This site asks a binder to cover nonpolar side chains while also accommodating the acids, bases and amides that lie among them. Its helices and adjoining loops place glutamate beside lysine and isoleucine beside glutamine, so a group that suits one residue may sit uncomfortably near the next. The target is a Na+-translocating membrane potential-generating system MpsC domain-containing protein from Nostoc, possibly just one domain of it, and the binder is an antibody Fv.

Target sequence: MIQPTLGQLETEISDQVKNLYNQRLGQPPSQIICHFFDNEIVISLENSVTPVEETLLQGGYDNLAEQVRLYLDKLIKPQLKKIIEEIVGKPVLDLMTNTNLATGRTGIIVVLKSII

Starting design: VH: EVQLQQSGPELVQPGASVKISCKTSGYTFLDYSIHWVKQSHGKSLEWIGGIFPAIGYTSYKQSFKDKATLTVDKSSSTAYMELNSLTSEDSAVYYCATTGGKYWGQGTLVTVSA VL: DILLTQSPAILSVSPGERVSFSCRASQSTIAAMHWFQQRINGSPRLLIEYTDDLASGIPSRFSGSGSGTDFTLTINSVESEDIADYYCQQRLRFKYTFGSGTKLEIK

A model of the two together, with the target as the first chain:
């Protein structure tokens, strides 16, 4: 087996992030973009808002939908961290998420430990 | 206190199968992977495979792909490893461990009698 | 797959001596190196995580270093309780690899 390229790692992260959102939230993102930038990974998800959250928004319950998303993102964060660590073989020092319910996009910034 | 409690020793005949359990407690089961390690008497540690319960994803060392099957029961926070078509070469102590080997089970001795 | 080669297979030292364990990876990757201790009849125990991070509850006489393909575990002053087998390990793409092991003996 040859050593992985960054592109191979990006693809594996994308695949398992999609799997995680599908398994835990019932909403696989329609597109995932994942890129390494030095000791950070930037992950962008399209269509990450669940049907329940959309229904709440359509009904004018925006604050409740935002609270649902807050806890969903919080719930998924530790699992996401471990998946990424298992793929890249480096410690995840921090993982930050935010979701824009109006557009259905989730941004994730992963900070890895720098060896240098 | 994190604990990984493995099922007891097994004495089995060649050609049989065995299923080893690893019951976990003291942490959030879905947040970590479970990995399995073989150690034949007097030999080094050998990684068999791992499973990530939150997604059901499994990874195996190539030599164990047709030998071992990893599963989990999320409701009981228990991981399982099944070894099939046992031979004397499968006689070993088998360990389960959490992500990165931070916590380990006590080991399960499997003896395949001739 | 990555092969981790540990040398020598056996180290024999006197109490209080400084000892170093070598682990060589067959390829240089982005993965860090981890170290485990296994005493006779015991389960493995994590000593060093991510090359140089001392695991919780591990005495400060243990340290780790290295990069690329060459990694080292060091015990600054060996104690009798350190009699054990020592293994290096890497993790990459959901796969773990253990080294061949080095047995530490006390003269």
């Amino acid at each position: 087996m040859i050593q992985p390229t960054l592109g191979q790692l990006e693809t594996e992260i994308s695949d398992q992030v999609k799997n995680l959102y599908n398994q835990r939230l019932g909403q696989p993102p329609s597109q995932i973009i994942c890129h390494f930038f030095d000791n950070e990974i930037v992950i962008s998800l399209e269509n990450s808002v669940t049907p329940v959250e959309e229904t709440l928004l359509q009904g004018g319950y925006d604050n409740l939908a935002e609270q649902v998303r807050l806890y969903l993102d919080k719930l998924i964060k530790p699992q996401l961290k471990k998946i990424i660590e298992e793929i890249v073989g480096k410690p995840v020092l921090d993982l930050m998420t935010n979701t824009n319910l109006a557009t259905g996009r989730t941004g994730i910034i992963v900070v890895l430990k720098s060896i240098i | 206190e994190v604990q990984l409690q493995q099922s007891g020793p097994e004495l089995v005949q060649p050609g049989a199968s065995v299923k080893i359990s690893c019951k976990t407690s003291g942490y959030t089961f879905l947040d970590y992977s479970i990995h399995w390690v073989k150690q034949s008497h007097g030999k080094s540690l050998e990684w068999i495979g791992g499973i990530f319960p939150a997604i059901g994803y499994t990874s195996y060392k190539q030599s164990f792909k047709d030998k071992a099957t990893l599963t989990v029961d999320k409701s009981s926070s228990t991981a399982y490893m099944e070894l099939n078509s046992l031979t004397s070469e499968d006689s070993a102590v088998y360990y389960c461990a959490t992500t990165g080997g931070k916590y380990w089970g006590q080991g399960t001795l499997v003896t395949v009698s001739a | 797959d990555i092969l981790l080669t540990q040398s020598p297979a056996i180290l024999s030292v006197s109490p209080g001596e400084r000892v170093s364990f070598s682990c060589r990876a067959s390829q240089s990757t982005i993965a860090a190196m981890h170290w485990f201790q296994q005493r006779i009849n015991g389960s493995p125990r994590l000593l060093i995580e991510y090359t140089d991070d001392l695991a919780s509850g591990i005495p400060s006489r243990f340290s780790g270093s290295g990069s690329g393909t060459d990694f080292t575990l060091t015990i600054n002053s060996v104690e009798s309780e350190d009699i054990a087998d020592y293994y290096c390990q890497q993790r990459l793409r959901f796969k773990y690899t253990f080294g061949s092991g080095t047995k530490l003996e006390i003269k």

All structures and binding changes described here come from computational prediction, and none has been measured experimentally. Numbering runs sequentially along each chain. Antibody residues are labelled heavy or light, and all other residues belong to the target.

In the starting model, the heavy chain lies along the target's helices, with heavy F52 and heavy I55 meeting at I83. Heavy S33, heavy H35 and light Y96 hydrogen bond to E86. Light CDR3 makes backbone hydrogen bonds with E86 and I87, while light CDR2 reaches K90, P91 and K113. This design is the initial incumbent, and each candidate is built from the incumbent of the moment and compared with it.

Heavy A54L reduces predicted binding. The alanine, in heavy CDR2, rests against Q79, and leucine keeps that contact while reaching L20 and R24. Elsewhere, however, heavy D31 leaves P78, heavy F52 leaves K82, and heavy H35 loses its hydrogen bond to E86. The larger side chain probably gains its reach by shifting the heavy chain off contacts that matter more. The alanine stays.

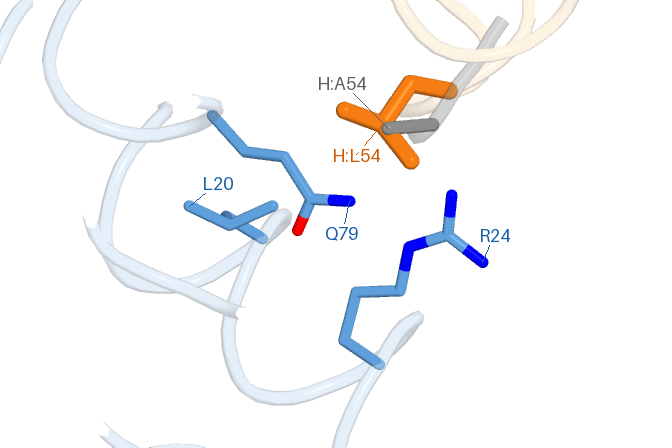
Heavy A54L is shown with target L20, R24 and Q79, with the old side chain gray, the new one orange and the target's residues blue. Here and below, any dashes link polar atoms that lie close in one sampled model; a bond that most other predictions lack is treated as absent in the text.

With heavy L30T, computed binding goes down sharply. The leucine in heavy CDR1 only grazes R24 and Q79, whereas threonine forms a hydrogen bond to Q79, so the contacts do not explain the loss. Leucine may support the shape of the loop, or a branch so close to the backbone may disturb it. The replacement is dropped.

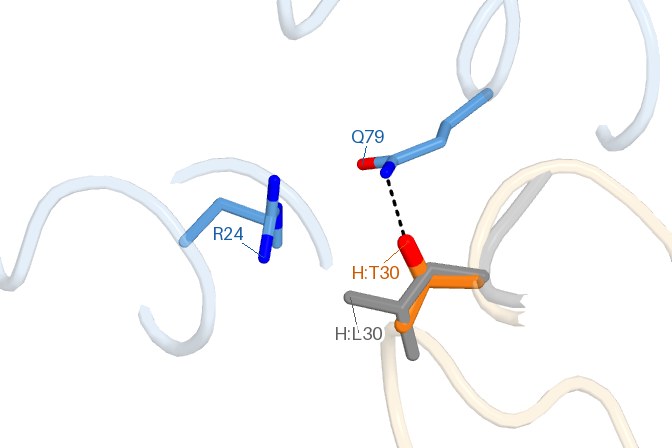
Heavy L30T is shown beside target R24 and Q79.

Heavy Y32E is predicted to improve binding. The tyrosine in heavy CDR1 lies against K82 without offering it a countercharge. Glutamate forms a salt bridge with that lysine, and heavy T99 also comes into contact with it. The likely benefit is a carboxylate on a side chain long and flexible enough to meet the lysine's amino group. This candidate becomes the incumbent.

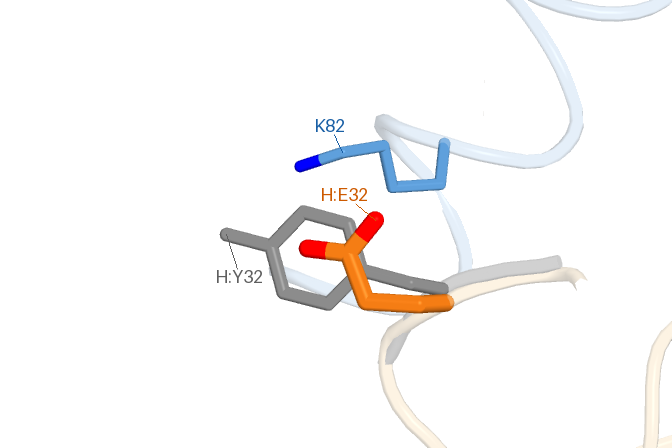
Heavy Y32E is shown with target K82.

Heavy A54L, now added to the design carrying heavy E32, ranks far lower than the incumbent. Leucine again extends beyond Q79 to touch L20, and heavy D31 again comes away from P78. Heavy T99 loses K82, and light I30 gains a contact with K90 but gives up a backbone hydrogen bond to Q3. A loss in both backgrounds suggests that this position has little room for bulk, with effects that spread into the light chain. Alanine is retained.

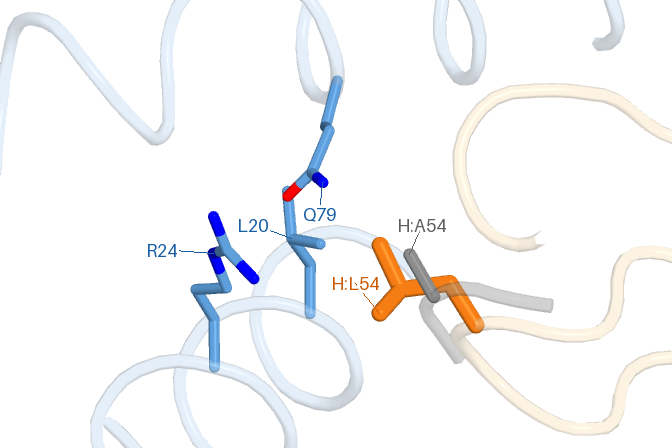
Heavy A54L is shown among target L20, R24 and Q79.

For light R91M, predicted binding is improved. The arginine in light CDR3 makes only a glancing contact with G89, while methionine settles against E85. Around it, light I30 gains L9 and light F94 gains Q16. In exchange, light T29 and light I30 give up interactions with Q3, and light Y96 no longer lies against E86, although its hydrogen bond survives.

Arginine might seem the natural choice near a glutamate, but it forms no salt bridge with the target here. Replacing that charge with a flexible, neutral side chain plausibly lets the light chain seat more comfortably. The candidate takes over as incumbent, carrying both heavy Y32E and light R91M.

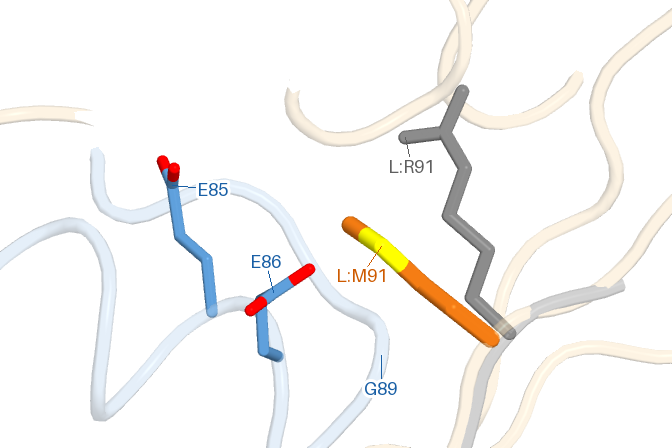
Light R91M is shown with target E85, E86 and G89.

Light D53S leaves predicted binding essentially unchanged. The aspartate in light CDR2 forms a salt bridge with K113, which the serine hardly reaches. Light D52 also pairs with that lysine and may be enough on its own. The incumbent keeps its aspartate.

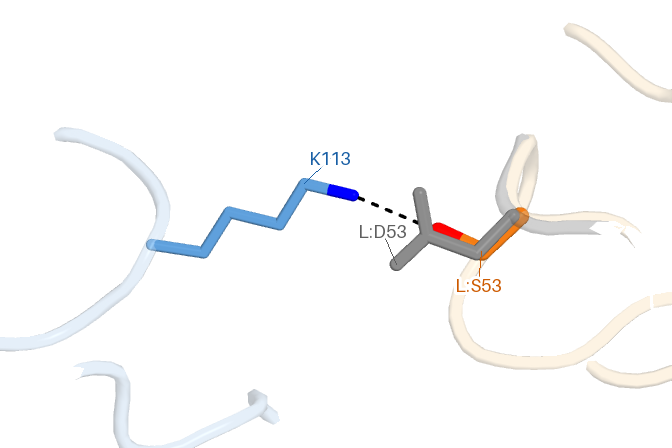
Light D53S is shown next to target K113.

Heavy Y57T ranks about level with the incumbent. The tyrosine in heavy CDR2 leans on Q16, and threonine preserves the contact while adding a hydrogen bond. Across the interface, light M91 loses touch with E85. An aromatic ring appears unnecessary beside this glutamine, but the smaller polar residue brings no net advantage and is not adopted.

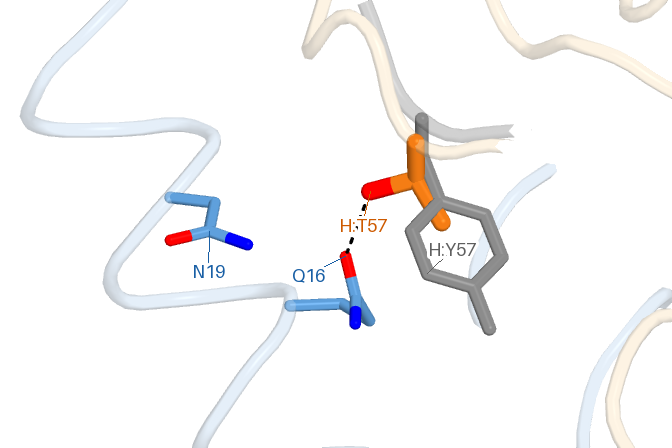
Heavy Y57T is shown with target Q16 and N19.

Heavy S33Q is predicted to impair binding severely. The serine in heavy CDR1 hydrogen bonds to E86. With glutamine, the model cannot place the antibody reliably, so the new contacts are unknown. Glutamine can also donate hydrogen bonds, but it is much longer and probably does not fit among the groups already gathered around this carboxylate. Serine remains.

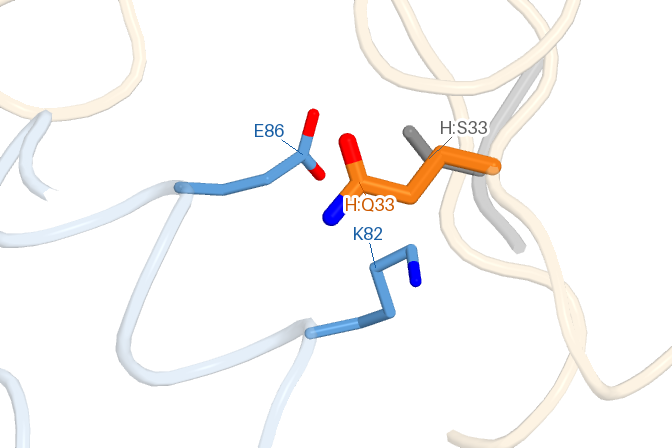
Heavy S33Q is shown near target K82 and E86, with the variant laid onto the earlier design's pose.

Computed binding holds roughly steady with light D53E. Glutamate keeps the aspartate's salt bridge to K113 and adds some side-chain contact with the lysine. Since serine also makes little difference, neither charge nor reach seems to matter much at this position. The incumbent stands.

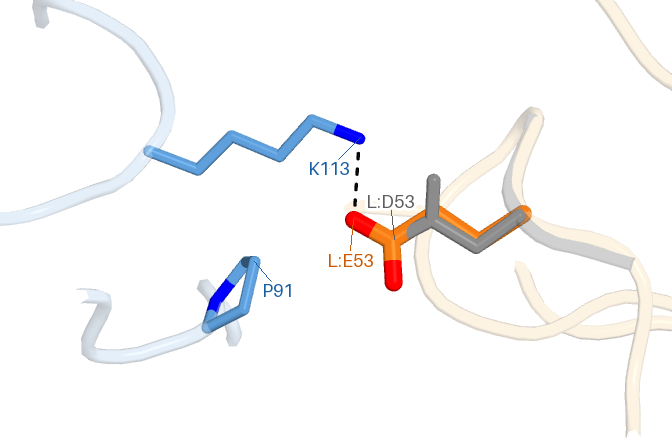
Light D53E is shown with target P91 and K113.

Heavy T99D brings a large fall in predicted binding. The threonine in heavy CDR3 touches both K82 and E86. Aspartate keeps the K82 contact and makes a salt bridge there, but it loses E86 and puts its negative charge close to E85. The light chain loosens too, as light I30 leaves V88, light M91 leaves E85 and light F94 leaves Q16.

Repulsion probably outweighs the new ion pair, especially as heavy E32 already supplies K82 with a partner. The same lysine can thus favor an acid at one position and not at another, apparently depending on what else lies near the carboxylate. Threonine is kept.

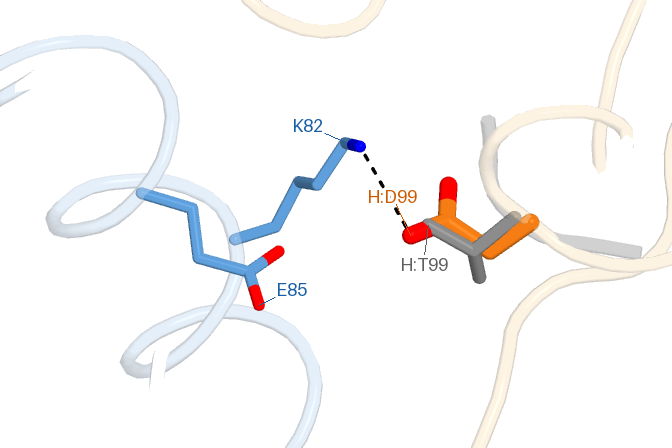
Heavy T99D is shown with target K82 and E85, with the old binder laid onto the new pose.

Light I30K has no appreciable effect on computed binding. The isoleucine in light CDR1 contacts L9, V88 and K90, whereas lysine merely brushes K90 and I115. The contact between light M91 and E85 also disappears. The lost contacts would suggest a penalty, so they do not account for the result, though a flexible lysine may simply turn toward solvent. The replacement is not carried forward.

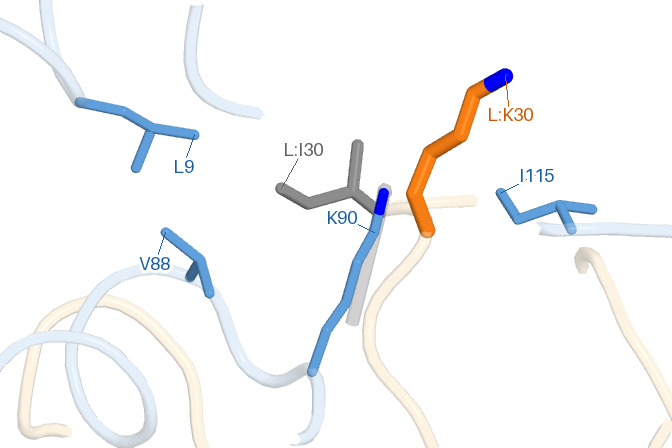
Light I30K is shown with target L9, V88, K90 and I115.

With light L92I, predicted binding is much the same. The leucine in light CDR3 touches P4 and V88, and its isomer keeps only P4. Light M91 once more parts from E85. That contact has now vanished repeatedly without a clear cost, which suggests that the gain from light R91M owes more to removing arginine than to touching E85. Leucine stays in the incumbent.

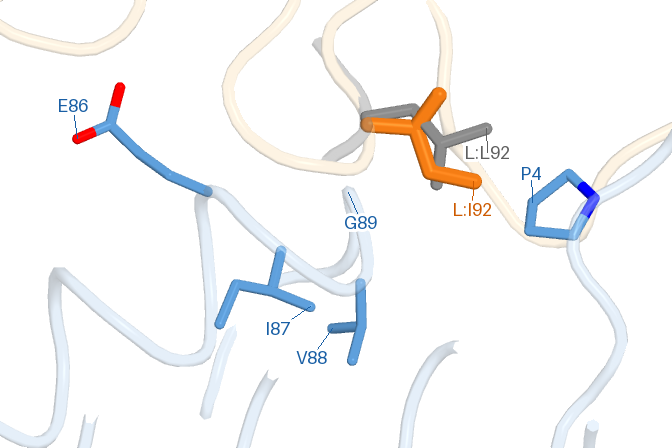
Light L92I is shown with target P4, E86, I87, V88 and G89.

Light A32G ranks neither clearly higher nor lower. The alanine in light CDR1 makes a backbone-to-backbone hydrogen bond with G89, and glycine makes the same bond, while light Y50 gains a contact with G89. A main-chain interaction needs no methyl group, which is probably why its removal is tolerated. The incumbent is unchanged.

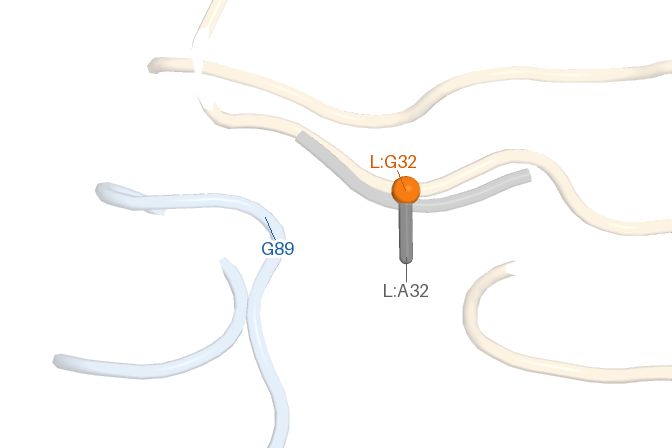
Light A32G is shown with target G89.

Light R93L makes little difference to predicted binding. The arginine in light CDR3 lies along P4, L9 and E12, forms a salt bridge with E12, and hydrogen bonds through its backbone to the backbone of E86 and I87. Leucine keeps all of this except the salt bridge. The position seems to work through its main chain and nonpolar carbons, with the charge dispensable. Arginine is retained.

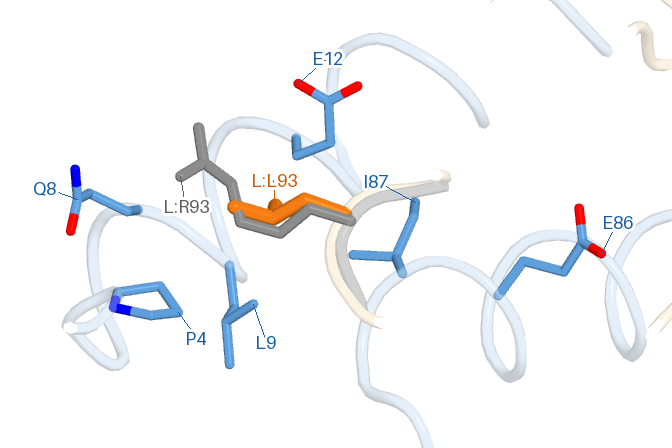
Light R93L is shown with target P4, Q8, L9, E12, E86 and I87.

Computed binding goes down with light L92R. Arginine keeps the leucine's contact with P4 but loses V88. Isoleucine loses V88 too without a penalty, so that alone is an unlikely cause. More plausibly, a long, charged side chain with no acidic partner is poorly suited to this nonpolar patch. The replacement is set aside.

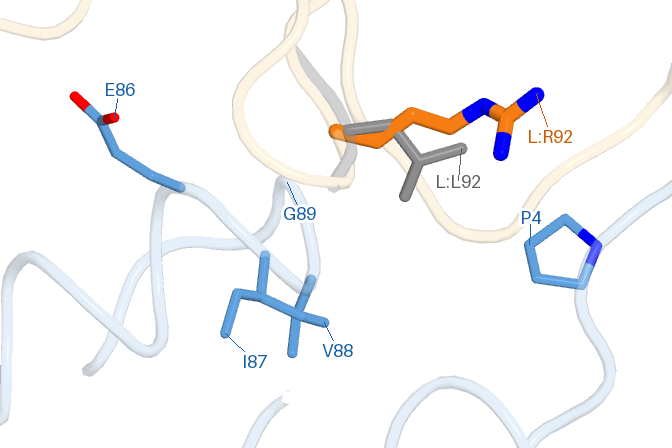
Light L92R is shown with target P4, E86, I87, V88 and G89.

Heavy D31Y ranks lower than the incumbent. The aspartate in heavy CDR1 touches P78 and hydrogen bonds to Q79. Tyrosine lies against both but lacks that bond. The backbone of heavy L30 picks up a hydrogen bond to Q79 instead, and light M91 leaves E85. The loss may reflect a preference for a compact hydrogen-bond acceptor, or for negative charge in the region of K82. Aspartate stays.

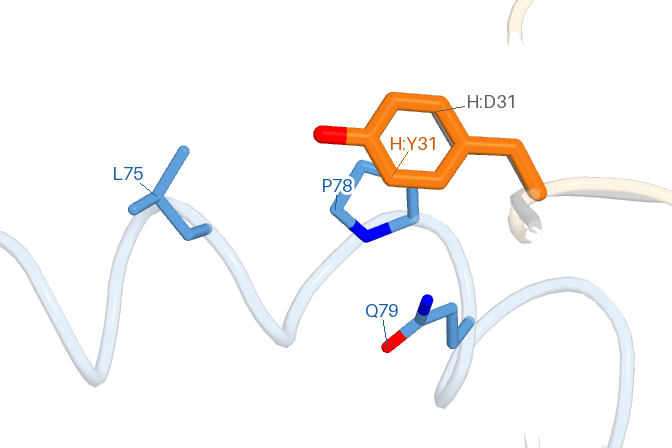
Heavy D31Y is shown with target L75, P78 and Q79.

The best design overall is heavy Y32E/light R91M. Its predicted binding is greatly improved over the starting design, and its interface is modelled with confidence.

Final design: VH: EVQLQQSGPELVQPGASVKISCKTSGYTFLDESIHWVKQSHGKSLEWIGGIFPAIGYTSYKQSFKDKATLTVDKSSSTAYMELNSLTSEDSAVYYCATTGGKYWGQGTLVTVSA VL: DILLTQSPAILSVSPGERVSFSCRASQSTIAAMHWFQQRINGSPRLLIEYTDDLASGIPSRFSGSGSGTDFTLTINSVESEDIADYYCQQMLRFKYTFGSGTKLEIK

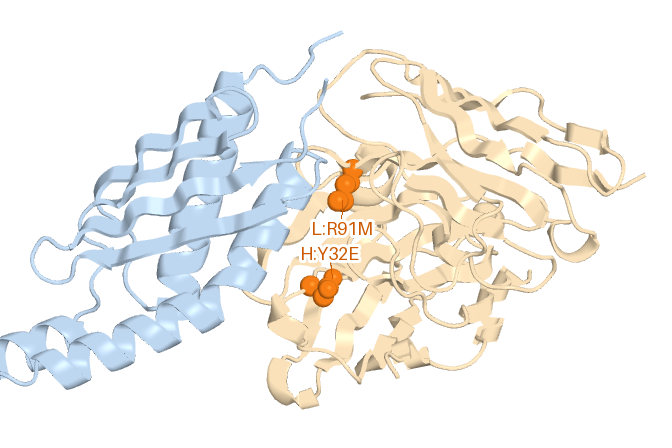
The whole final complex is shown with the target pale blue, the binder pale orange and the side chains that differ from the start as orange spheres.

The predictions favor a binder organized around the target's P78 to G89 stretch. K82 is well served by glutamate at heavy 32, and E86 by a short hydroxyl side chain at heavy 33, alongside heavy H35 and light Y96. Near P78 and Q79, the preferred residues are aspartate at heavy 31, leucine at heavy 30 and a small side chain at heavy 54. Heavy 99 and light 91, close to E85 and E86, do better with neutral threonine and methionine, and light 92 suits an aliphatic residue against P4. Heavy F52, heavy I55 and light F94 cover I83, and the backbones of light 32, 93 and 94 hydrogen bond to the target, although the importance of these contacts remains untested.

Light 30, 32, 53 and 93 and heavy 57 tolerate the individual replacements tried, without a predicted gain. The changes to avoid are added bulk at heavy 31, 33 or 54, threonine at heavy 30, an acid at heavy 99, and arginine at light 91 or 92. In these models, a new hydrogen bond or salt bridge is no guarantee of better binding, and a side chain has to suit the neighbors of its partner as well.